A phenylalanine sits on a loop of the target, an AXH domain-containing protein, with a proline on one side and a pair of histidines on the other. Several lysines and arginines lie nearby, and a helical minibinder of 94 residues is modelled against this site.

The target sequence is: MDGKTRANIKPGMLVNIVLKKDQRTGTLTEGIVKDLLTSAPFHHRGIKVRLQDGQIGRVQEIIEDDF

The starting binder is: SEEERRKRRLIYNLARKLYYRYVEKNFSPEQRRALEEYESPDAIINDVIAEYEKELYSMSEGKLEELLGKVAEELEEDIIDAYRSYLIRKRAAQ

Predicted starting complex, target first:
């Protein structure tokens, strides 16, 4: 499931994000969502989140729904 | 803390000025109306500030201008991306 729709992303979900520094390479960073930082219902580059470890990036895929 | 709240109010006021200056310069009245209906100015501004809040709360007072430069750059990117997201959703609804 892609990360462009805010309603699909909740705190506790395991996701792959792209960090700002990794936008050129597309390197993904895995983590558990702590906060959503995009208030709009849709973002074409992915919903921005803060992970529990403090890293911030745009969700590219949702790995697990059960968190 | 009280100091964190003061720092947040200060950066919000400056960021709000930057937001409207950028939108007035770069968007037509019709585009501005569409953007603001899609995502409120406060939502965009506060999302950017939340991104930088660790740096905001840990910085010395002499670093405010540097942080504001980062906030301004991120605001410009987020404003453009919000408008693009609006256009994509509008096209999908046709």
């Amino acid at each position: 499931m892609d990360g462009k729709t805010r309603a699909n992303i909740k705190p506790g979900m395991l996701v792959n994000i792209v960090l700002k520094k990794d936008q050129r390479t597309g390197t993904l960073t895995e983590g558990i969502v702590k906060d959503l930082l995009t208030s709009a219902p849709f973002h074409h580059r992915g919903i921005k989140v803060r992970l529990q470890d403090g890293q911030i990036g745009r969700v590219q895929e949702i790995i697990e729904d059960d968190f | 803390s009280e100091e964190e709240r003061r720092k947040r109010r200060l950066i919000y006021n400056l960021a709000r000025k930057l937001y409207y200056r950028y939108v007035e310069k770069n968007f037509s009245p019709e585009q501005r109306r569409a953007l603001e209906e899609y995502e409120s100015p406060d939502a965009i501004i506060n999302d950017v500030i939340a991104e930088y809040e660790k740096e905001l709360y840990s910085m010395s007072e002499g670093k405010l201008e540097e942080l504001l430069g980062k906030v301004a750059e991120e605001l410009e990117e987020d404003i453009i991306d919000a408008y693009r997201s609006y256009l994509i959703r509008k096209r999908a609804a046709q």

Every structure here, and every verdict on whether a swap helps, harms or preserves binding, comes from computation and not from measurement. Each round makes one swap in the baseline, the best design up to that point.

## Round 1: E51R

E51, on the binder's third helix, forms a salt bridge with target K48 and rests against target I56. E51R is expected to lower affinity for the target sharply.

The variant cannot be placed on the target with confidence, so it has no new contacts to read. The likely trouble is that a long, positive side chain now faces the positive K48. The starting design remains the baseline.

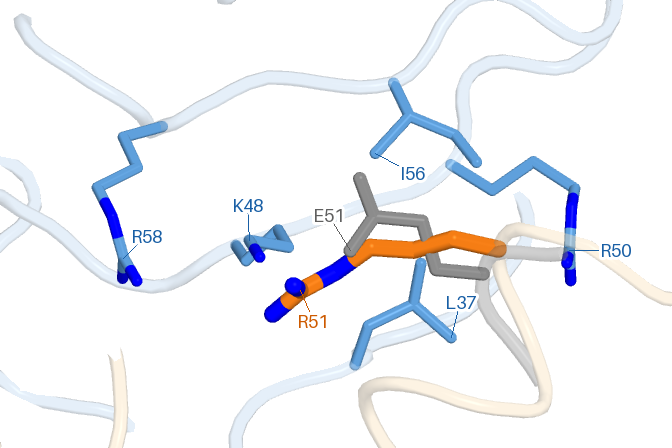
E51R laid onto the baseline's pose, with the old side chain in gray, the new one in orange and target residues, including K48 and I56, in blue. Dashes in these pictures mark polar contacts in a single prediction; the text follows the consensus of the predictions, so the two can differ.

## Round 2: I88H

I88, on the binder's fourth helix, lies against the target's loop phenylalanine, F42, and the nearby H44. For the I88H variant, we'd expect binding to be weaker than the baseline's.

Histidine reaches the same residues, and binder D81 even gains a salt bridge with target R58. A more polar side chain may simply be a poorer partner for these rings. Isoleucine stays.

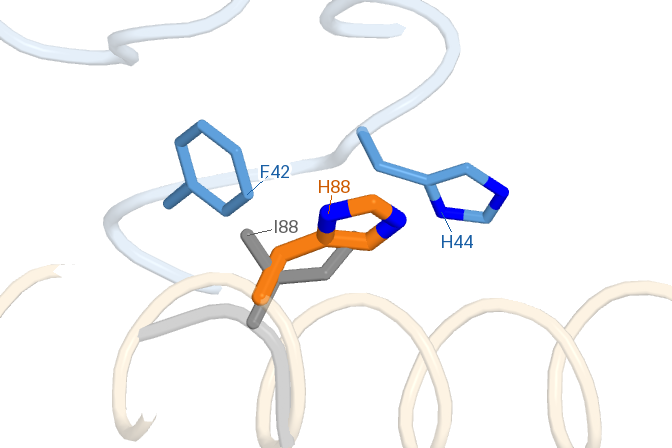
I88H beside target F42 and H44.

## Round 3: R84I

One turn earlier on that helix, binder R84 leans on target H44. R84I leaves the design a stronger binder in the prediction.

Isoleucine keeps the contact with H44, while small shifts elsewhere include binder Y38 reaching target P41. The swap plausibly helps by offering the histidine a nonpolar surface and removing a positive charge near a positive site. R84I enters the baseline.

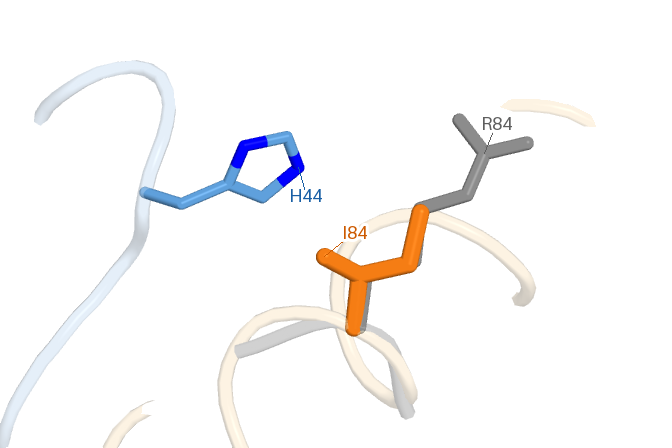
R84I next to target H44.

## Round 4: A43L

A43, on the binder's third helix, only grazes target S39. A43L is expected to weaken affinity by a wide margin.

No reliable bound arrangement emerges. Alanine's side chain is just a methyl group, and there may be no room for leucine where the helix passes the target. A residue with little contact can still matter by being small, and A43 is kept.

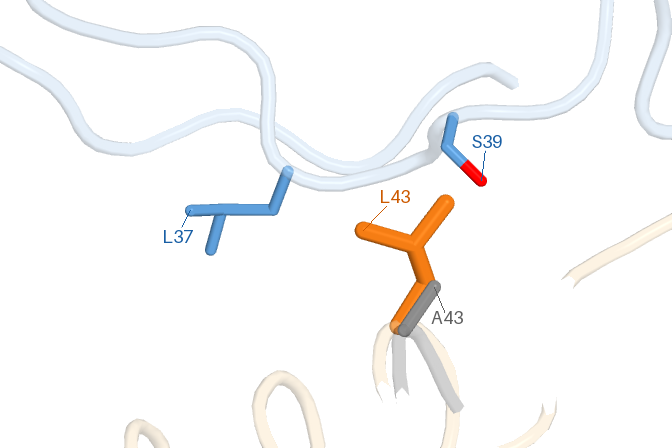
A43L overlaid on the baseline's pose, with target L37 and S39.

## Round 5: Y38E

Y38, on the binder's second helix, covers target A40 and P41 and hydrogen bonds to the backbone of F42. For the Y38E variant, we'd expect far weaker binding than the baseline's.

The model finds no convincing fit. Glutamate has neither tyrosine's broad ring nor its hydroxyl, and a negative charge seems to be no compensation on this uncharged stretch of loop. The swap is dropped.

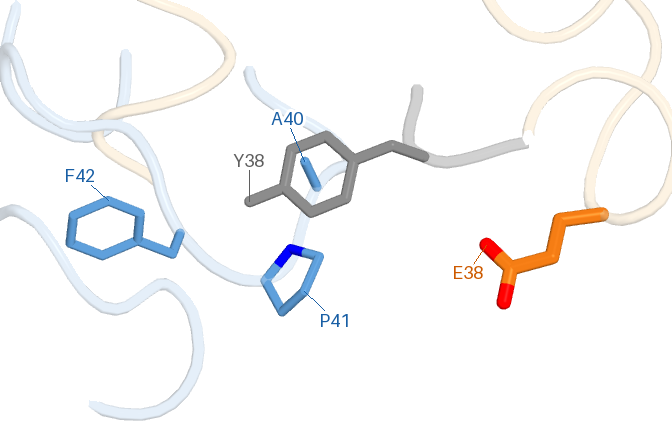
Y38E laid onto the baseline's pose, near target A40, P41 and F42.

## Round 6: D81T

D81, on the binder's fourth helix, nestles against target H43, H44 and R45, with a hydrogen bond to H44 and a salt bridge to R45. D81T leaves the design a much weaker binder, as computed.

Its position on the target becomes uncertain. Threonine can hydrogen bond, but it is neutral and branches close to the backbone, so it probably cannot reproduce the carboxylate's hold on the loop. Aspartate stays.

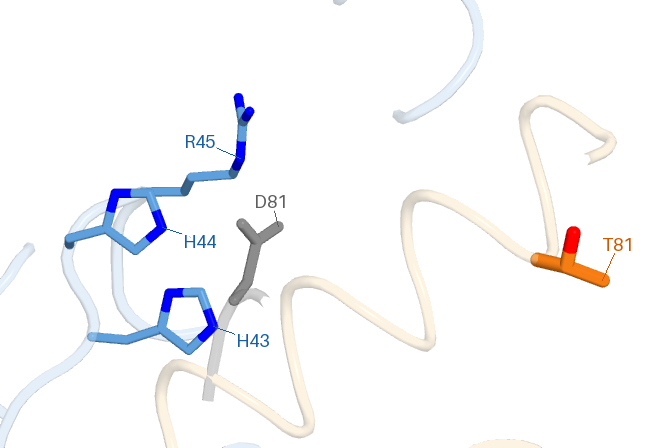
D81T superimposed on the baseline's pose, with target H43, H44 and R45.

## Round 7: I88Y

Binder I88 still touches target F42 and H44, and this swap puts a large aromatic ring in its place. I88Y is expected to leave affinity essentially intact.

Tyrosine meets the same target rings, amid a mix of gains and losses elsewhere. Set beside histidine, it suggests that a ring is acceptable here if it brings enough hydrophobic surface. With no clear advantage to the swap, the baseline keeps I88.

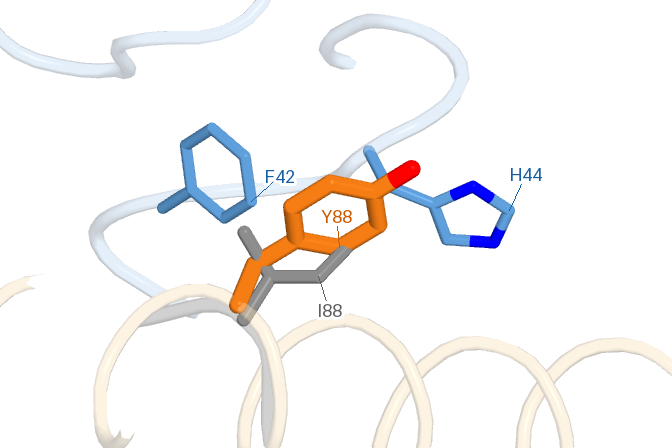
I88Y alongside target F42 and H44.

## Round 8: E76R

E76 sits on the binder's fourth helix and makes no lasting contact with the target. For the E76R variant, we'd expect binding to be stronger than the baseline's.

Arginine has no steady partner on the target either, so the contacts do not explain the gain. An effect on the charge balance within the binder is possible, but that is a guess. E76R is carried forward with R84I.

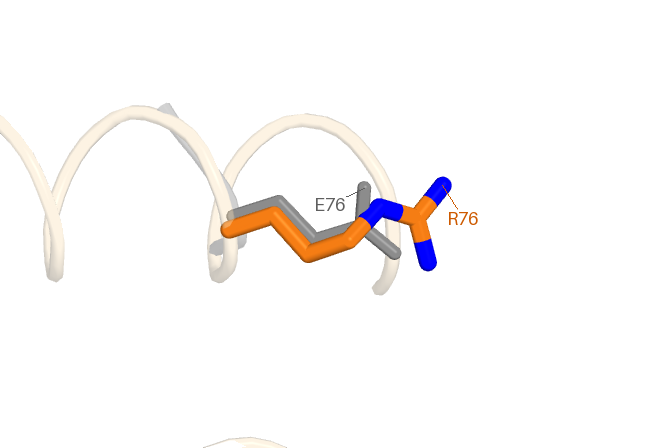
E76R, with no target residue close enough to be drawn.

## Round 9: D47S

In the current baseline, D47 on the binder's third helix rests against target L37. D47S leaves the design a far stronger binder, according to the prediction.

Serine lies against target K48 and hydrogen bonds to it. Aspartate might look the natural partner for a lysine, but it makes no salt bridge here. A small, neutral hydroxyl probably fits better and costs less to withdraw from water. D47S joins R84I and E76R in the baseline.

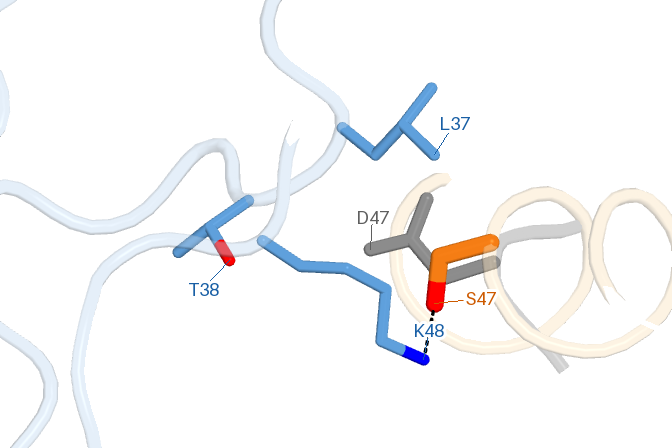
D47S among target L37, T38 and K48.

## Round 10: E39R

E39, in the loop between the binder's second and third helices, hydrogen bonds to the backbone of target S39 and touches target A40. E39R is expected to reduce affinity severely.

The modelled complex is too uncertain to interpret. Glutamate's side chain accepts hydrogen bonds whereas arginine's donates them, so the backbone link is probably lost, and the positive charge may add repulsion. The baseline is unchanged.

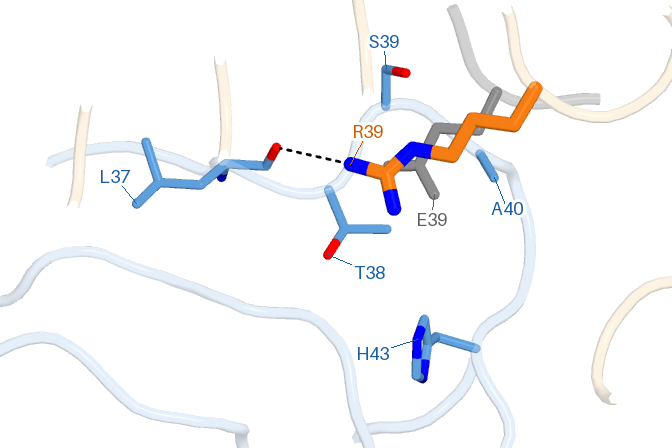
E39R near target S39, A40 and H43.

## Round 11: S85D

S85, on the binder's fourth helix, tucks against target F42 and H43 and hydrogen bonds to the backbone of H44. For the S85D variant, we'd expect binding to fall well below the baseline's.

Aspartate keeps these contacts and adds a further hydrogen bond to H44. However, binder D81 loses its own hydrogen bond to that histidine, and binder I88 loses touch with it. The larger, charged group may disturb its neighbours and be costly to bury. Serine is retained.

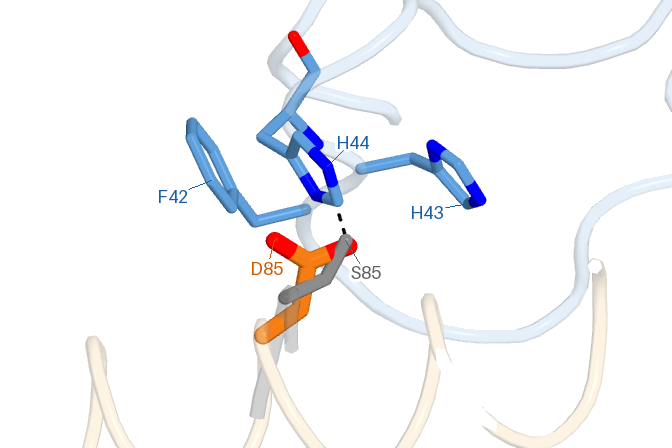
S85D with target F42, H43 and H44.

## Round 12: I88K

Binder I88, spanning target F42 and H44, is now exchanged for a flexible, positive side chain. I88K leaves the design a weaker binder in the model.

Lysine still reaches H44 but no longer contacts F42. Taken with histidine and tyrosine, this points to a preference for a substantial hydrophobic surface against the phenylalanine. I88 stays in place.

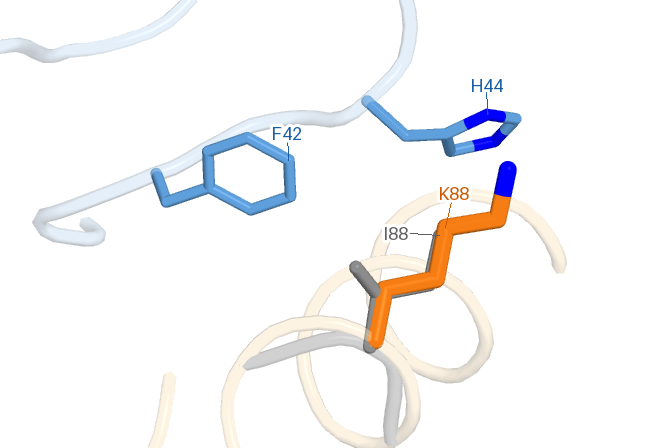
I88K shown with target F42 and H44.

## Round 13: E39P

Binder E39, with its hydrogen bond to the backbone of target S39 and its contact with A40, is replaced by proline. E39P is expected to cost a great deal of affinity.

No trustworthy placement is found. Proline adds no positive charge, so repulsion cannot be the whole story at this position. Loss of the glutamate's hydrogen bond would fit both this result and arginine's, and proline may also distort the binder's loop. The swap is set aside.

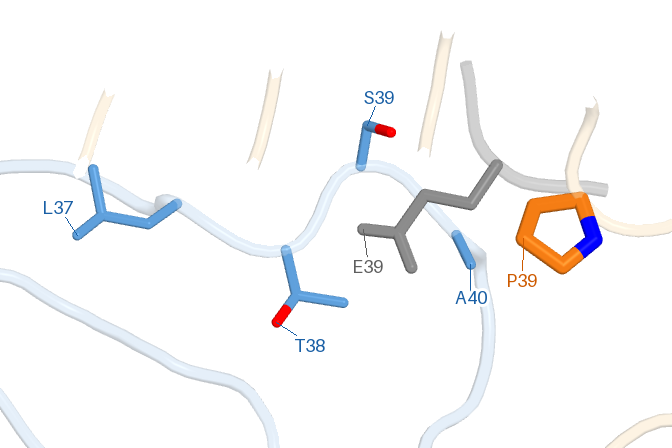
E39P beside target L37, T38, S39 and A40.

## Round 14: I84L

Binder I84, in the baseline since round 3, sits against target H44. For the I84L variant, we'd expect binding on par with the baseline's.

Leucine makes the same contact. The two side chains share their size and nonpolar character, so the exact branching seems to matter little here. The baseline keeps isoleucine.

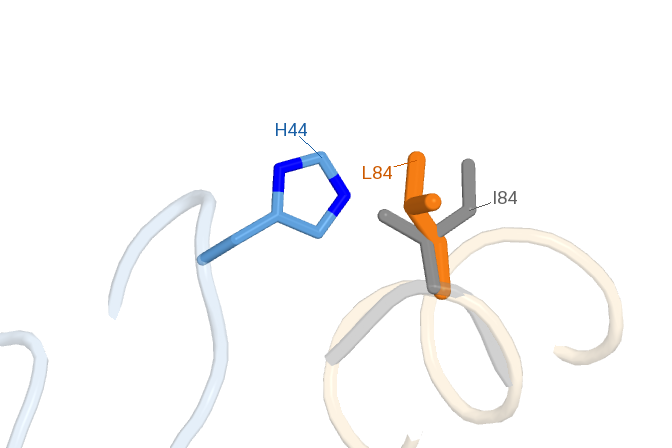
I84L next to target H44.

## Round 15: E51N

Binder E51 still pairs with target K48 through a salt bridge and touches target I56. E51N leaves the design about as good a binder, by prediction.

Asparagine gives up the salt bridge and only brushes target K20 and I56. The bridge therefore looks dispensable in this baseline, perhaps because binder S47, E74 and D78 also engage K48. This suggests that arginine's large penalty in round 1 comes from its charge or bulk more than from the missing glutamate. E51 is kept.

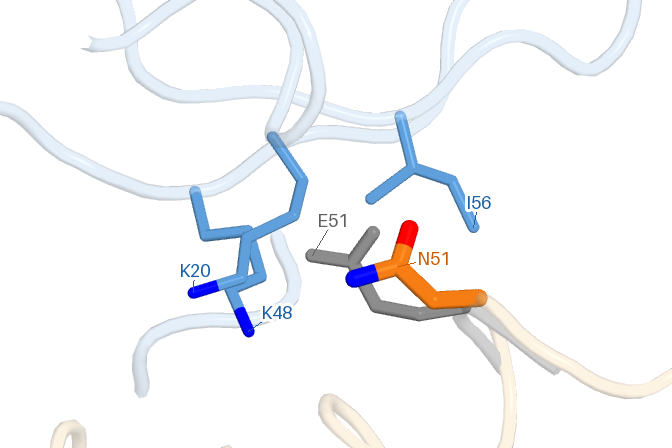
E51N with target K20, K48 and I56.

## Round 16: E39K

Lysine now replaces binder E39, the loop residue that contacts target A40 and the backbone of S39. E39K is expected to lower affinity steeply.

The variant settles into no dependable position on the target. Like arginine and proline, lysine has no side-chain acceptor to take over glutamate's hydrogen bond, which is the simplest explanation that covers all three. The baseline stands.

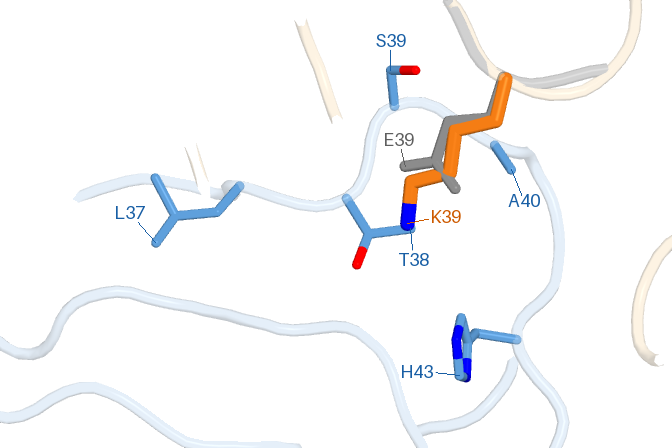
E39K laid onto the baseline's pose, near target S39, A40 and H43.

## What this target wants from a binder

The best design overall carries D47S, E76R and R84I. It is predicted to bind far more strongly than the start, and its interface is modelled with confidence.

Its sequence is: SEEERRKRRLIYNLARKLYYRYVEKNFSPEQRRALEEYESPDAIINSVIAEYEKELYSMSEGKLEELLGKVAEELREDIIDAYISYLIRKRAAQ

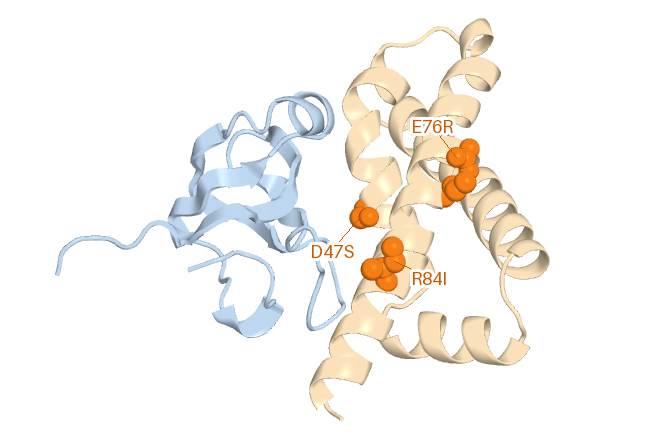
The whole final complex, with the target in pale blue, the binder in pale orange and the side chains that differ from the start as orange spheres.

The predictions favor a close grip on the target loop from S39 to R45. From one side, the binder supplies a tyrosine at 38 and a glutamate at 39, both hydrogen bonded to the target backbone. From the fourth helix, it supplies an aspartate at 81 for target H44 and R45, and a small, neutral serine at 85. Hydrophobic side chains suit the rings of target F42 and H44, with isoleucine or leucine at binder position 84 and isoleucine or tyrosine at 88.

Around the target's K20, K48 and R58, the modelled binder makes salt bridges through E74, E77 and D78, though no swap tests them. Acid is not favored everywhere: serine does much better than aspartate at 47, asparagine matches glutamate at 51, and arginine beats glutamate at 76, away from the contacts.

The predictions argue against positive side chains at binder positions 39, 51 and 88, as well as proline at 39 and histidine at 88. They also disfavor leucine's bulk at 43, an acid in place of Y38 or S85, and trading the carboxylate of D81 for threonine.